The target is a HicA family toxin from a type II toxin-antitoxin system of Acinetobacter baumannii: MRQLSKNKVINKLANELIDQYGWTLRPKRNSPHNVIVDPNTHYSYPIPHSPSCWRAEKNWVAGIRKIMRGVRP

The starting design is a 93-residue minibinder: SPSALDRLMKFGAEVINVQAKKNGVTLNVKFTEKDGKRIAIIRLDDRKVEIEAKSAEEALRKTKKAVEDLLKEYEGKSEAYAIQLRMMLFLLD

In silico complex, binder last:
């Protein structure tokens, strides 16, 4: 399992999206974040490496739900 | 407290589809209204579960329960179905 975030919930979901649901990983190189892309909506979404609080985790997860429903987060 | 899905359901019928990249399983849930009642229809390939409720909140709650029950049925029997059902629970949350 790739280490995309220090937050365990975010890291697990991001890896599952890539491995099971065909999301594309754009690795961090000259940008501030790793990015994942939904193959159905083509929306991209940054992965926070060190999110500051549990609310940031919940907000990130809610953004994934929006993307998968076709709503831009 | 209301989720983003609960808020979207206030404005009418919603369809939630789940596609995994490589398993070919179709899973969707449709929320509609008929004769003042809220209707949810779960389709997992050829299987259909229909739910009737008095409110959007009740329809969502009953649908989550029905999807949980389907997941219990297919865990250890069909990983393809289990993957789709777990994602549906995530999307319904």
């Amino acid at each position: 399992m790739r280490q995309l975030s220090k937050n365990k919930v975010i890291n697990k979901l991001a890896n599952e999206l890539i491995d099971q649901y065909g999301w594309t990983l754009r690795p961090k190189r000259n940008s501030p974040h790793n990015v994942i892309v939904d193959p159905n909506t083509h929306y991209s979404y940054p992965i926070p490496h060190s999110p500051s609080c549990w609310r940031a985790e919940k907000n990130w997860v809610a953004g994934i739900r929006k993307i998968m429903r076709g709503v831009r987060p | 407290s209301p989720s983003a899905l609960d808020r979207l359901m206030k404005f009418g019928a919603e369809v939630i589809n789940v596609q995994a990249k490589k398993n070919g399983v179709t899973l969707n849930v449709k929320f509609t209204e008929k004769d003042g009642k809220r209707i949810a229809i779960i389709r997992l390939d050829d299987r259909k579960v229909e739910i009737e409720a008095k409110s959007a909140e009740e329809a969502l709650r009953k649908t989550k329960k029905a999807v949980e029950d389907l997941l219990k049925e297919y865990e250890g029997k069909s990983e393809a179905y289990a993957i789709q059902l777990r994602m549906m629970l995530f999307l319904l949350d």

The site is a mostly helical surface of the toxin, where Tyr21, Val61, Ile64 and Met68 offer nonpolar contact beside the positively charged Arg65 and Arg69. The binder meets it with Ala20 and Lys21 on its first strand, Ile83, Met87, Phe90 and Leu91 on its third helix, and the terminal Asp93.

Every structure and binding outcome here is a computational prediction, with nothing measured. Each design modifies the baseline, the best binder so far, and is compared with it.

## Design 1: Around the aromatic ring

Leu8Met, Gln84Lys, Phe90Tyr and Asp93Asn together score below the starting baseline. There, the binder's Phe90 rests against target Val61, Ile64 and Arg65, and its Asp93 forms a salt bridge with that arginine. Adding a hydroxyl to the ring or removing the charge could be costly, but the variant cannot be placed reliably on the target, so the cause stays open.

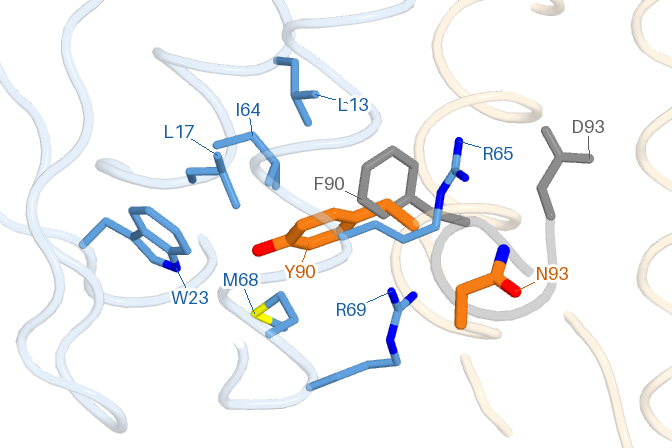
Phe90Tyr and Asp93Asn, with old side chains gray, new ones orange, and target residues including Ile64 and Arg65 blue. Throughout, dashed lines are the polar contacts of just the one model drawn; the text counts only contacts that most of the models share.

## Design 2: Histidine at 19

Gln19His scores about level with the baseline and is not kept. The binder's glutamine only grazes target Tyr21, and histidine brushes both Tyr21 and Asn40. Such marginal contacts probably leave little to gain or lose.

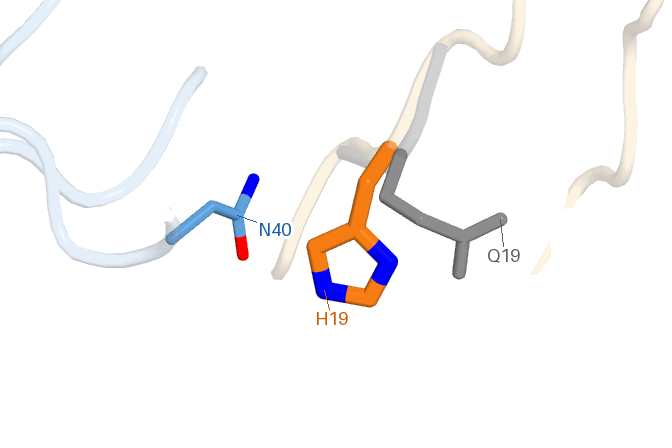
Gln19His beside target Asn40.

## Design 3: Moving leucines

The combination of Leu5Glu, Leu8Gly, Lys21Leu and Leu91Glu is expected to hurt. No dependable binding arrangement emerges. The binder's Leu91 lies against target Met68, a nonpolar neighbor that may not suit glutamate, while glycine at position 8 could loosen the binder's first helix.

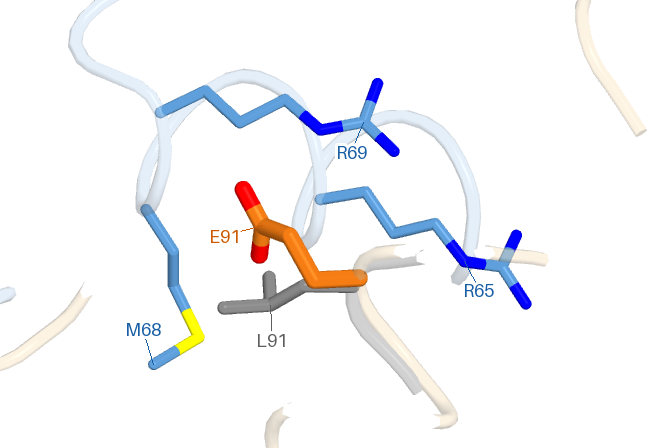
Leu91Glu laid onto the baseline pose, with target Arg65, Met68 and Arg69.

## Design 4: Three polar side chains

With Lys21Asn, Phe90His and Asp93Ser, the design scores below the baseline. Its position on the target is uncertain. Histidine is smaller and more polar than the phenylalanine covering target Val61 and Ile64, and serine cannot form the salt bridge to target Arg65. Either change could contribute.

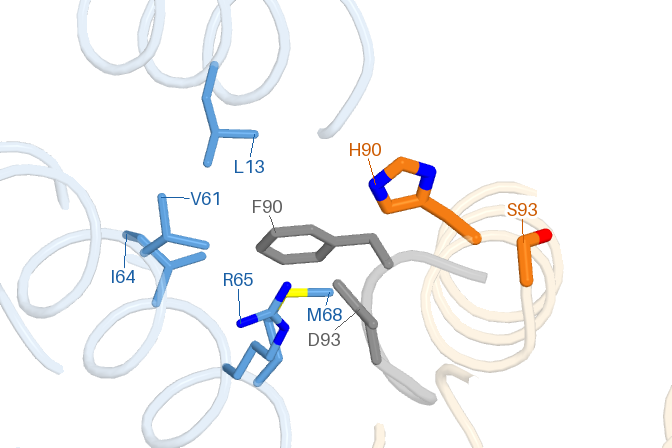
Phe90His and Asp93Ser near target Val61, Ile64, Arg65 and Met68.

## Design 5: Charges and a leucine

Lys21Glu, Gln84Arg and Phe90Leu are expected to hurt as a group. Leucine keeps binder position 90 nonpolar but lacks the broad ring that meets target Val61, Ile64 and Arg65. Shape may therefore matter, though two accompanying charge changes and an unreliable model of the complex prevent a firm conclusion.

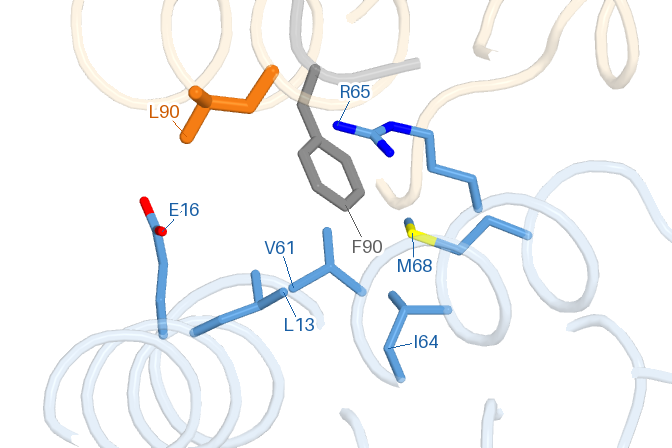
Phe90Leu superimposed on the baseline pose, near target Val61, Ile64 and Arg65.

## Design 6: Strand and helix together

Ala20Leu, Gln84Asn and Phe90Tyr score below the baseline. The first two replacements alter binder residues beside target Tyr21, while the third again brings a hydroxyl toward the nonpolar patch. Burying that group without a partner could be unfavorable, but the predicted placement is too uncertain to tell.

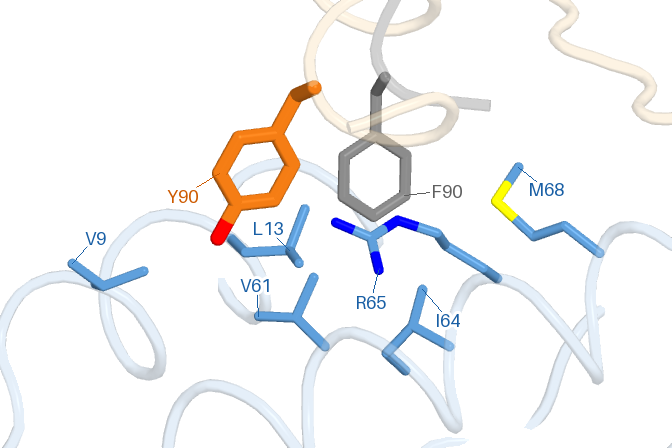
Phe90Tyr with target Leu13, Val61, Ile64 and Met68.

## Design 7: Both ends of the chain

This design combines Ala4Asn, Leu5Pro, Leu8Arg and Leu91Trp, and scores below the baseline. It finds no well-defined position on the toxin. Proline may disrupt the binder's first helix, and tryptophan may be too bulky where leucine meets target Met68.

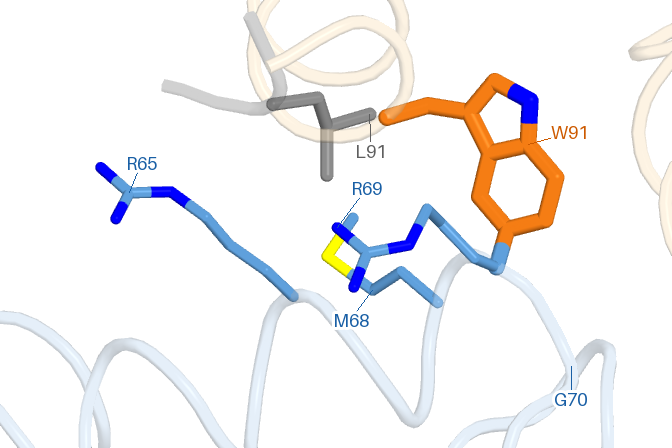
Leu91Trp beside target Arg65, Met68 and Arg69.

## Design 8: Threonine at 21

Lys21Thr is expected to make little difference, so the starting design remains the baseline. Threonine preserves lysine's contact with target Gly22 and adds a hydrogen bond to the backbone of target Gln20. That bond may merely replace one to water.

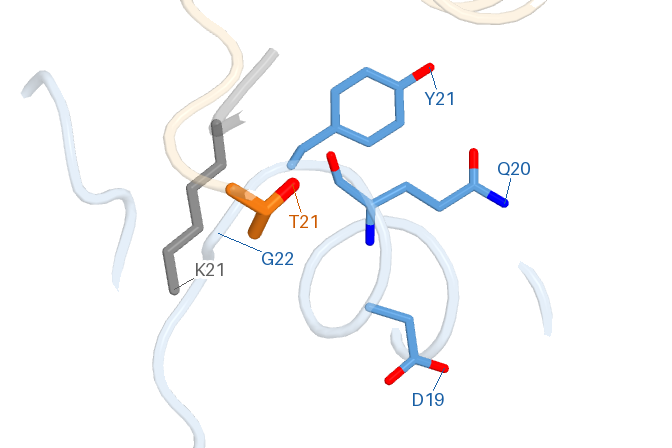
Lys21Thr alongside target Gln20, Tyr21 and Gly22.

## Design 9: Valine at 91

Leu91Val scores above the baseline and is carried forward. Like leucine, valine sits against target Met68 while its backbone hydrogen-bonds to target Arg69. The shorter side chain may fit more comfortably, but the unchanged contacts do not explain the gain.

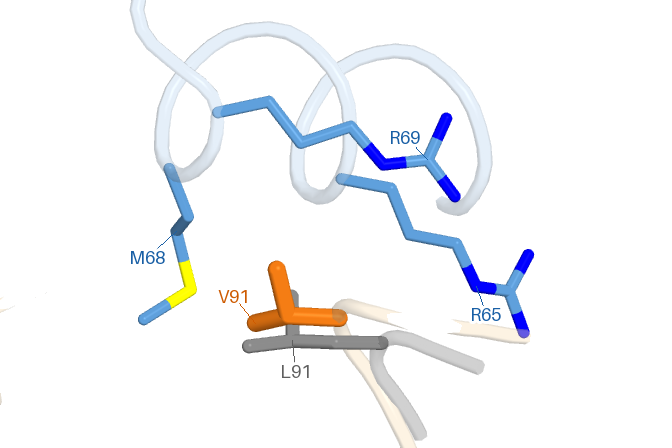
Leu91Val next to target Arg65, Met68 and Arg69.

## Design 10: Leading into the strand

Glu14Lys, Val18Ala and Gln19Asp score far below the new baseline. The variant has no trustworthy pose, leaving only the old contacts as clues. Lysine puts a positive charge where glutamate skims target Arg69, and alanine trims a side chain that now leans on target Tyr21. Repulsion and lost packing are both plausible.

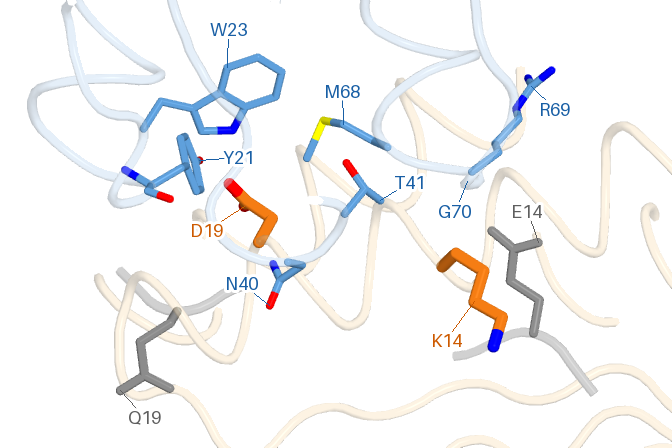
Glu14Lys and Gln19Asp laid onto the baseline pose, with target Tyr21, Asn40 and Arg69.

## Design 11: Glutamine and two arginines

Leu8Gln, Lys21Arg and Lys22Arg are expected to help greatly, and all three join Val91 in the baseline. The binder's Leu8 has no stable target contact, whereas Gln8 lies against target Arg69 and Val71. Neither new arginine holds a steady contact, and the backbone hydrogen bond from binder position 21 to target Gln20 disappears. Recruiting the first helix is a tempting explanation, but Gln8 is not tested alone.

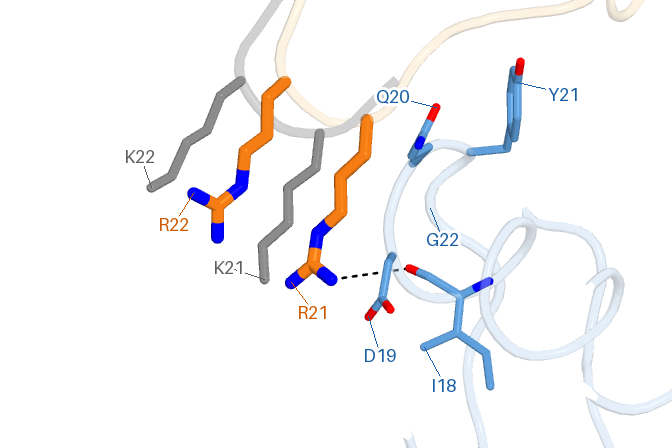
Lys21Arg and Lys22Arg near target Asp19, Gln20 and Tyr21.

## Design 12: Position 20 and the tail

Adding Ala20Val, Phe90Tyr, Leu92Gln and Asp93Glu is expected to hurt badly. In this baseline, binder Phe90 contacts target Leu13 and Met68 as well as Val61, Ile64 and Arg65, a largely nonpolar setting for a new hydroxyl. Glutamate retains the charge at binder position 93, but its extra length might disturb the salt bridge. Without a credible model of the complex, both ideas remain guesses.

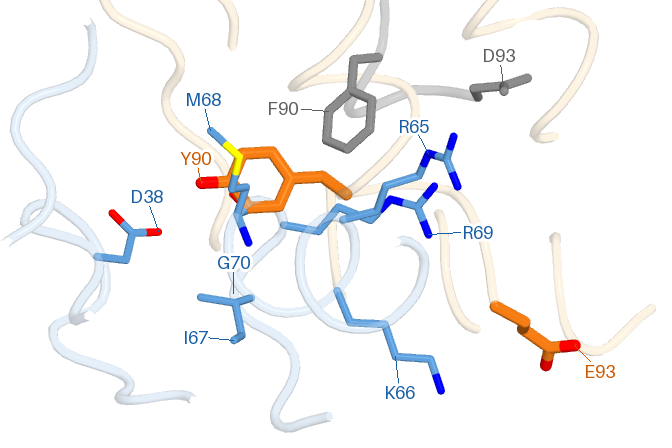
Phe90Tyr and Asp93Glu overlaid on the baseline pose, near target Arg65, Met68 and Arg69.

## Design 13: Nonpolar side chains and an aspartate

Leu5Met, Val18Ile, Ala20Leu and Gln84Asp score above the baseline, and all four are kept. Three binder positions that lack steady contacts in the previous baseline gain them: Met5 and Ile18 meet target Arg69, and Leu20 meets target Tyr21. Arginine's hydrocarbon stem and tyrosine's ring can both accommodate nonpolar neighbors. Binder Asp84 hydrogen-bonds to the same tyrosine, which glutamine only grazes.

The pose also shifts. Binder Arg22 now rests against target Gln20 and Tyr21, hydrogen-bonding to the former, while binder Gln8 leaves target Arg69 and binder Met87 leaves target Met68. No single replacement can take the credit.

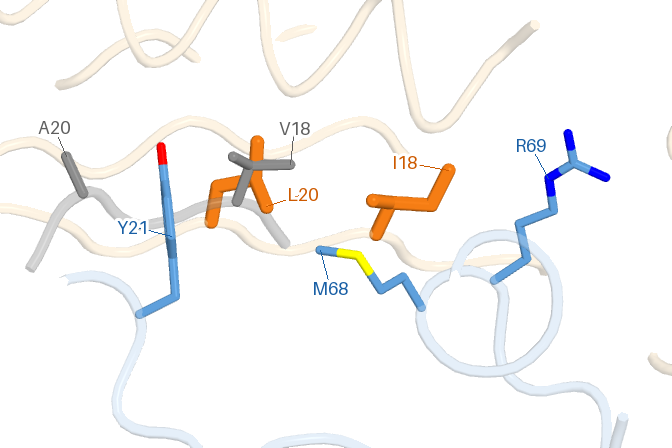
Val18Ile and Ala20Leu with target Tyr21, Met68 and Arg69, the old binder laid onto the new pose.

## Design 14: Lysine at 83

Ile83Lys scores below the baseline. Isoleucine makes only light contact with target Tyr21, while lysine hydrogen-bonds to target Gln20. However, binder Arg22 loses its own bond to that glutamine, suggesting that the two positive side chains compete for one partner.

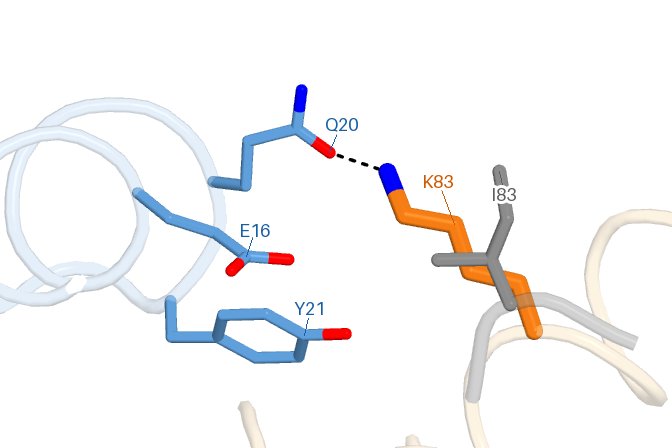
Ile83Lys near target Glu16, Gln20 and Tyr21.

## Design 15: Three rings and a leucine

Together, Asn17Trp, Gln19Tyr, Arg21Leu and Asp93Trp score far below the baseline. The prediction cannot settle on a binding arrangement. Tryptophan at binder position 93 cannot keep the salt bridge to target Arg65, and the other replacements put greasier side chains at lightly engaged strand positions. Either could play a part.

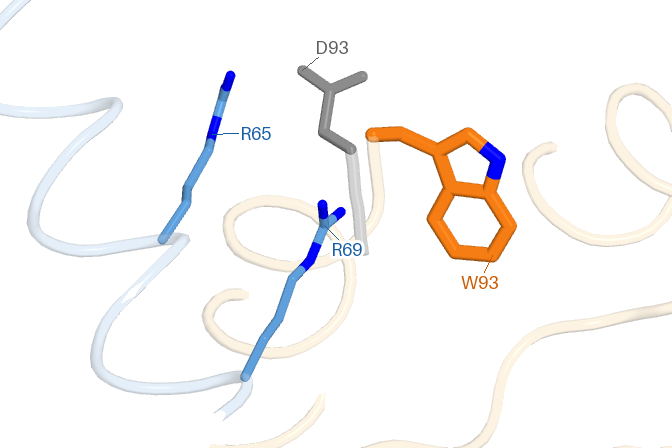
Asp93Trp with target Arg65 and Arg69.

## Design 16: Glutamate at 62

Lys62Glu alone is expected to hurt considerably. Neither side chain, on the binder's second helix, makes lasting contact with the target. Elsewhere, binder Arg21 gains contact with target Pro39, and binder Asp93 loses its backbone hydrogen bond to target Arg69. The charge reversal may act indirectly, but these contacts do not explain so large a drop.

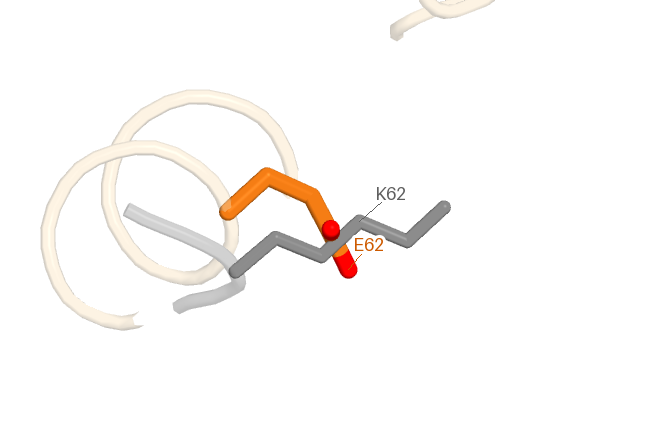
Lys62Glu, with no target residue close enough to show.

## Design 17: Three scattered positions

Met5Phe, Gln19Arg and Glu79Gly score far below the baseline. A rigid ring replaces the flexible methionine beside target Arg69, arginine adds charge near target Asn40, and glycine may weaken the binder's third helix. No reliable pose is available to separate these possibilities.

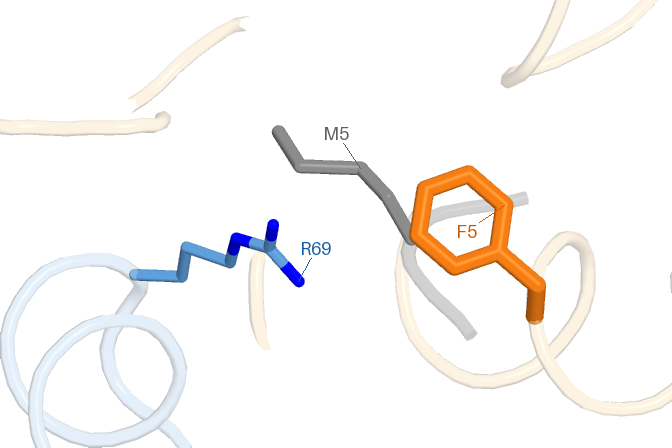
Met5Phe laid onto the baseline pose, beside target Arg69.

## Design 18: Glutamate at 69

Asp69Glu scores about the same as the baseline and is not adopted. This replacement on the binder's second helix preserves the charge, and neither residue steadily engages the target, which fits the neutral result.

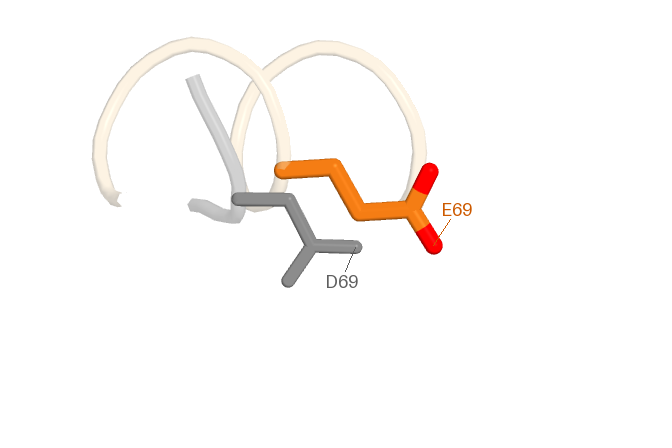
Asp69Glu, with no target residue near enough to draw.

## What the target wants

The best binder is design 13, which scores far above the start and has a confidently predicted interface: SPSAMDRQMKFGAEVINIQLRRNGVTLNVKFTEKDGKRIAIIRLDDRKVEIEAKSAEEALRKTKKAVEDLLKEYEGKSEAYAIDLRMMLFVLD

It carries Leu5Met, Leu8Gln, Val18Ile, Ala20Leu, Lys21Arg, Lys22Arg, Gln84Asp and Leu91Val.

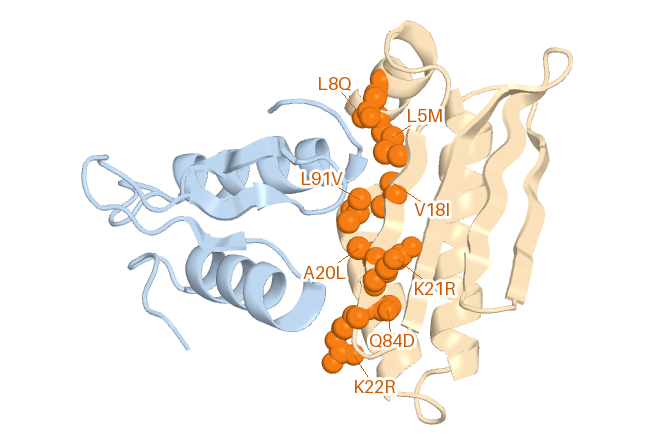
The final complex, with the target pale blue, the binder pale orange and side chains that differ from the start as orange spheres.

The predictions favor a nonpolar end to the binder's third helix, followed by an acid. Phe90 covers target Val61, Ile64 and Arg65, Val91 meets target Met68, and Asp93 pairs with target Arg65. Backbone hydrogen bonds tie this stretch to both target arginines, 65 and 69. Valine over leucine at 91 is the only gain traced to one replacement.

Around that core, the favored combination surrounds target Tyr21 with nonpolar Leu20 and Met87, a hydrogen-bonding Asp84, and Arg22, which also bonds to target Gln20. The binder's nonpolar Met5 and Ile18 lie against target Arg69, and its Gln8 reaches target Val71.

The predictions argue against lysine at binder position 83 and glutamate at 62, even though the latter has no steady target contact. They also favor leaving Phe90 and Asp93 alone, avoiding charge or bulk at 91, and not introducing glycine or proline into the helices, although these last lessons come only from designs with several replacements at once.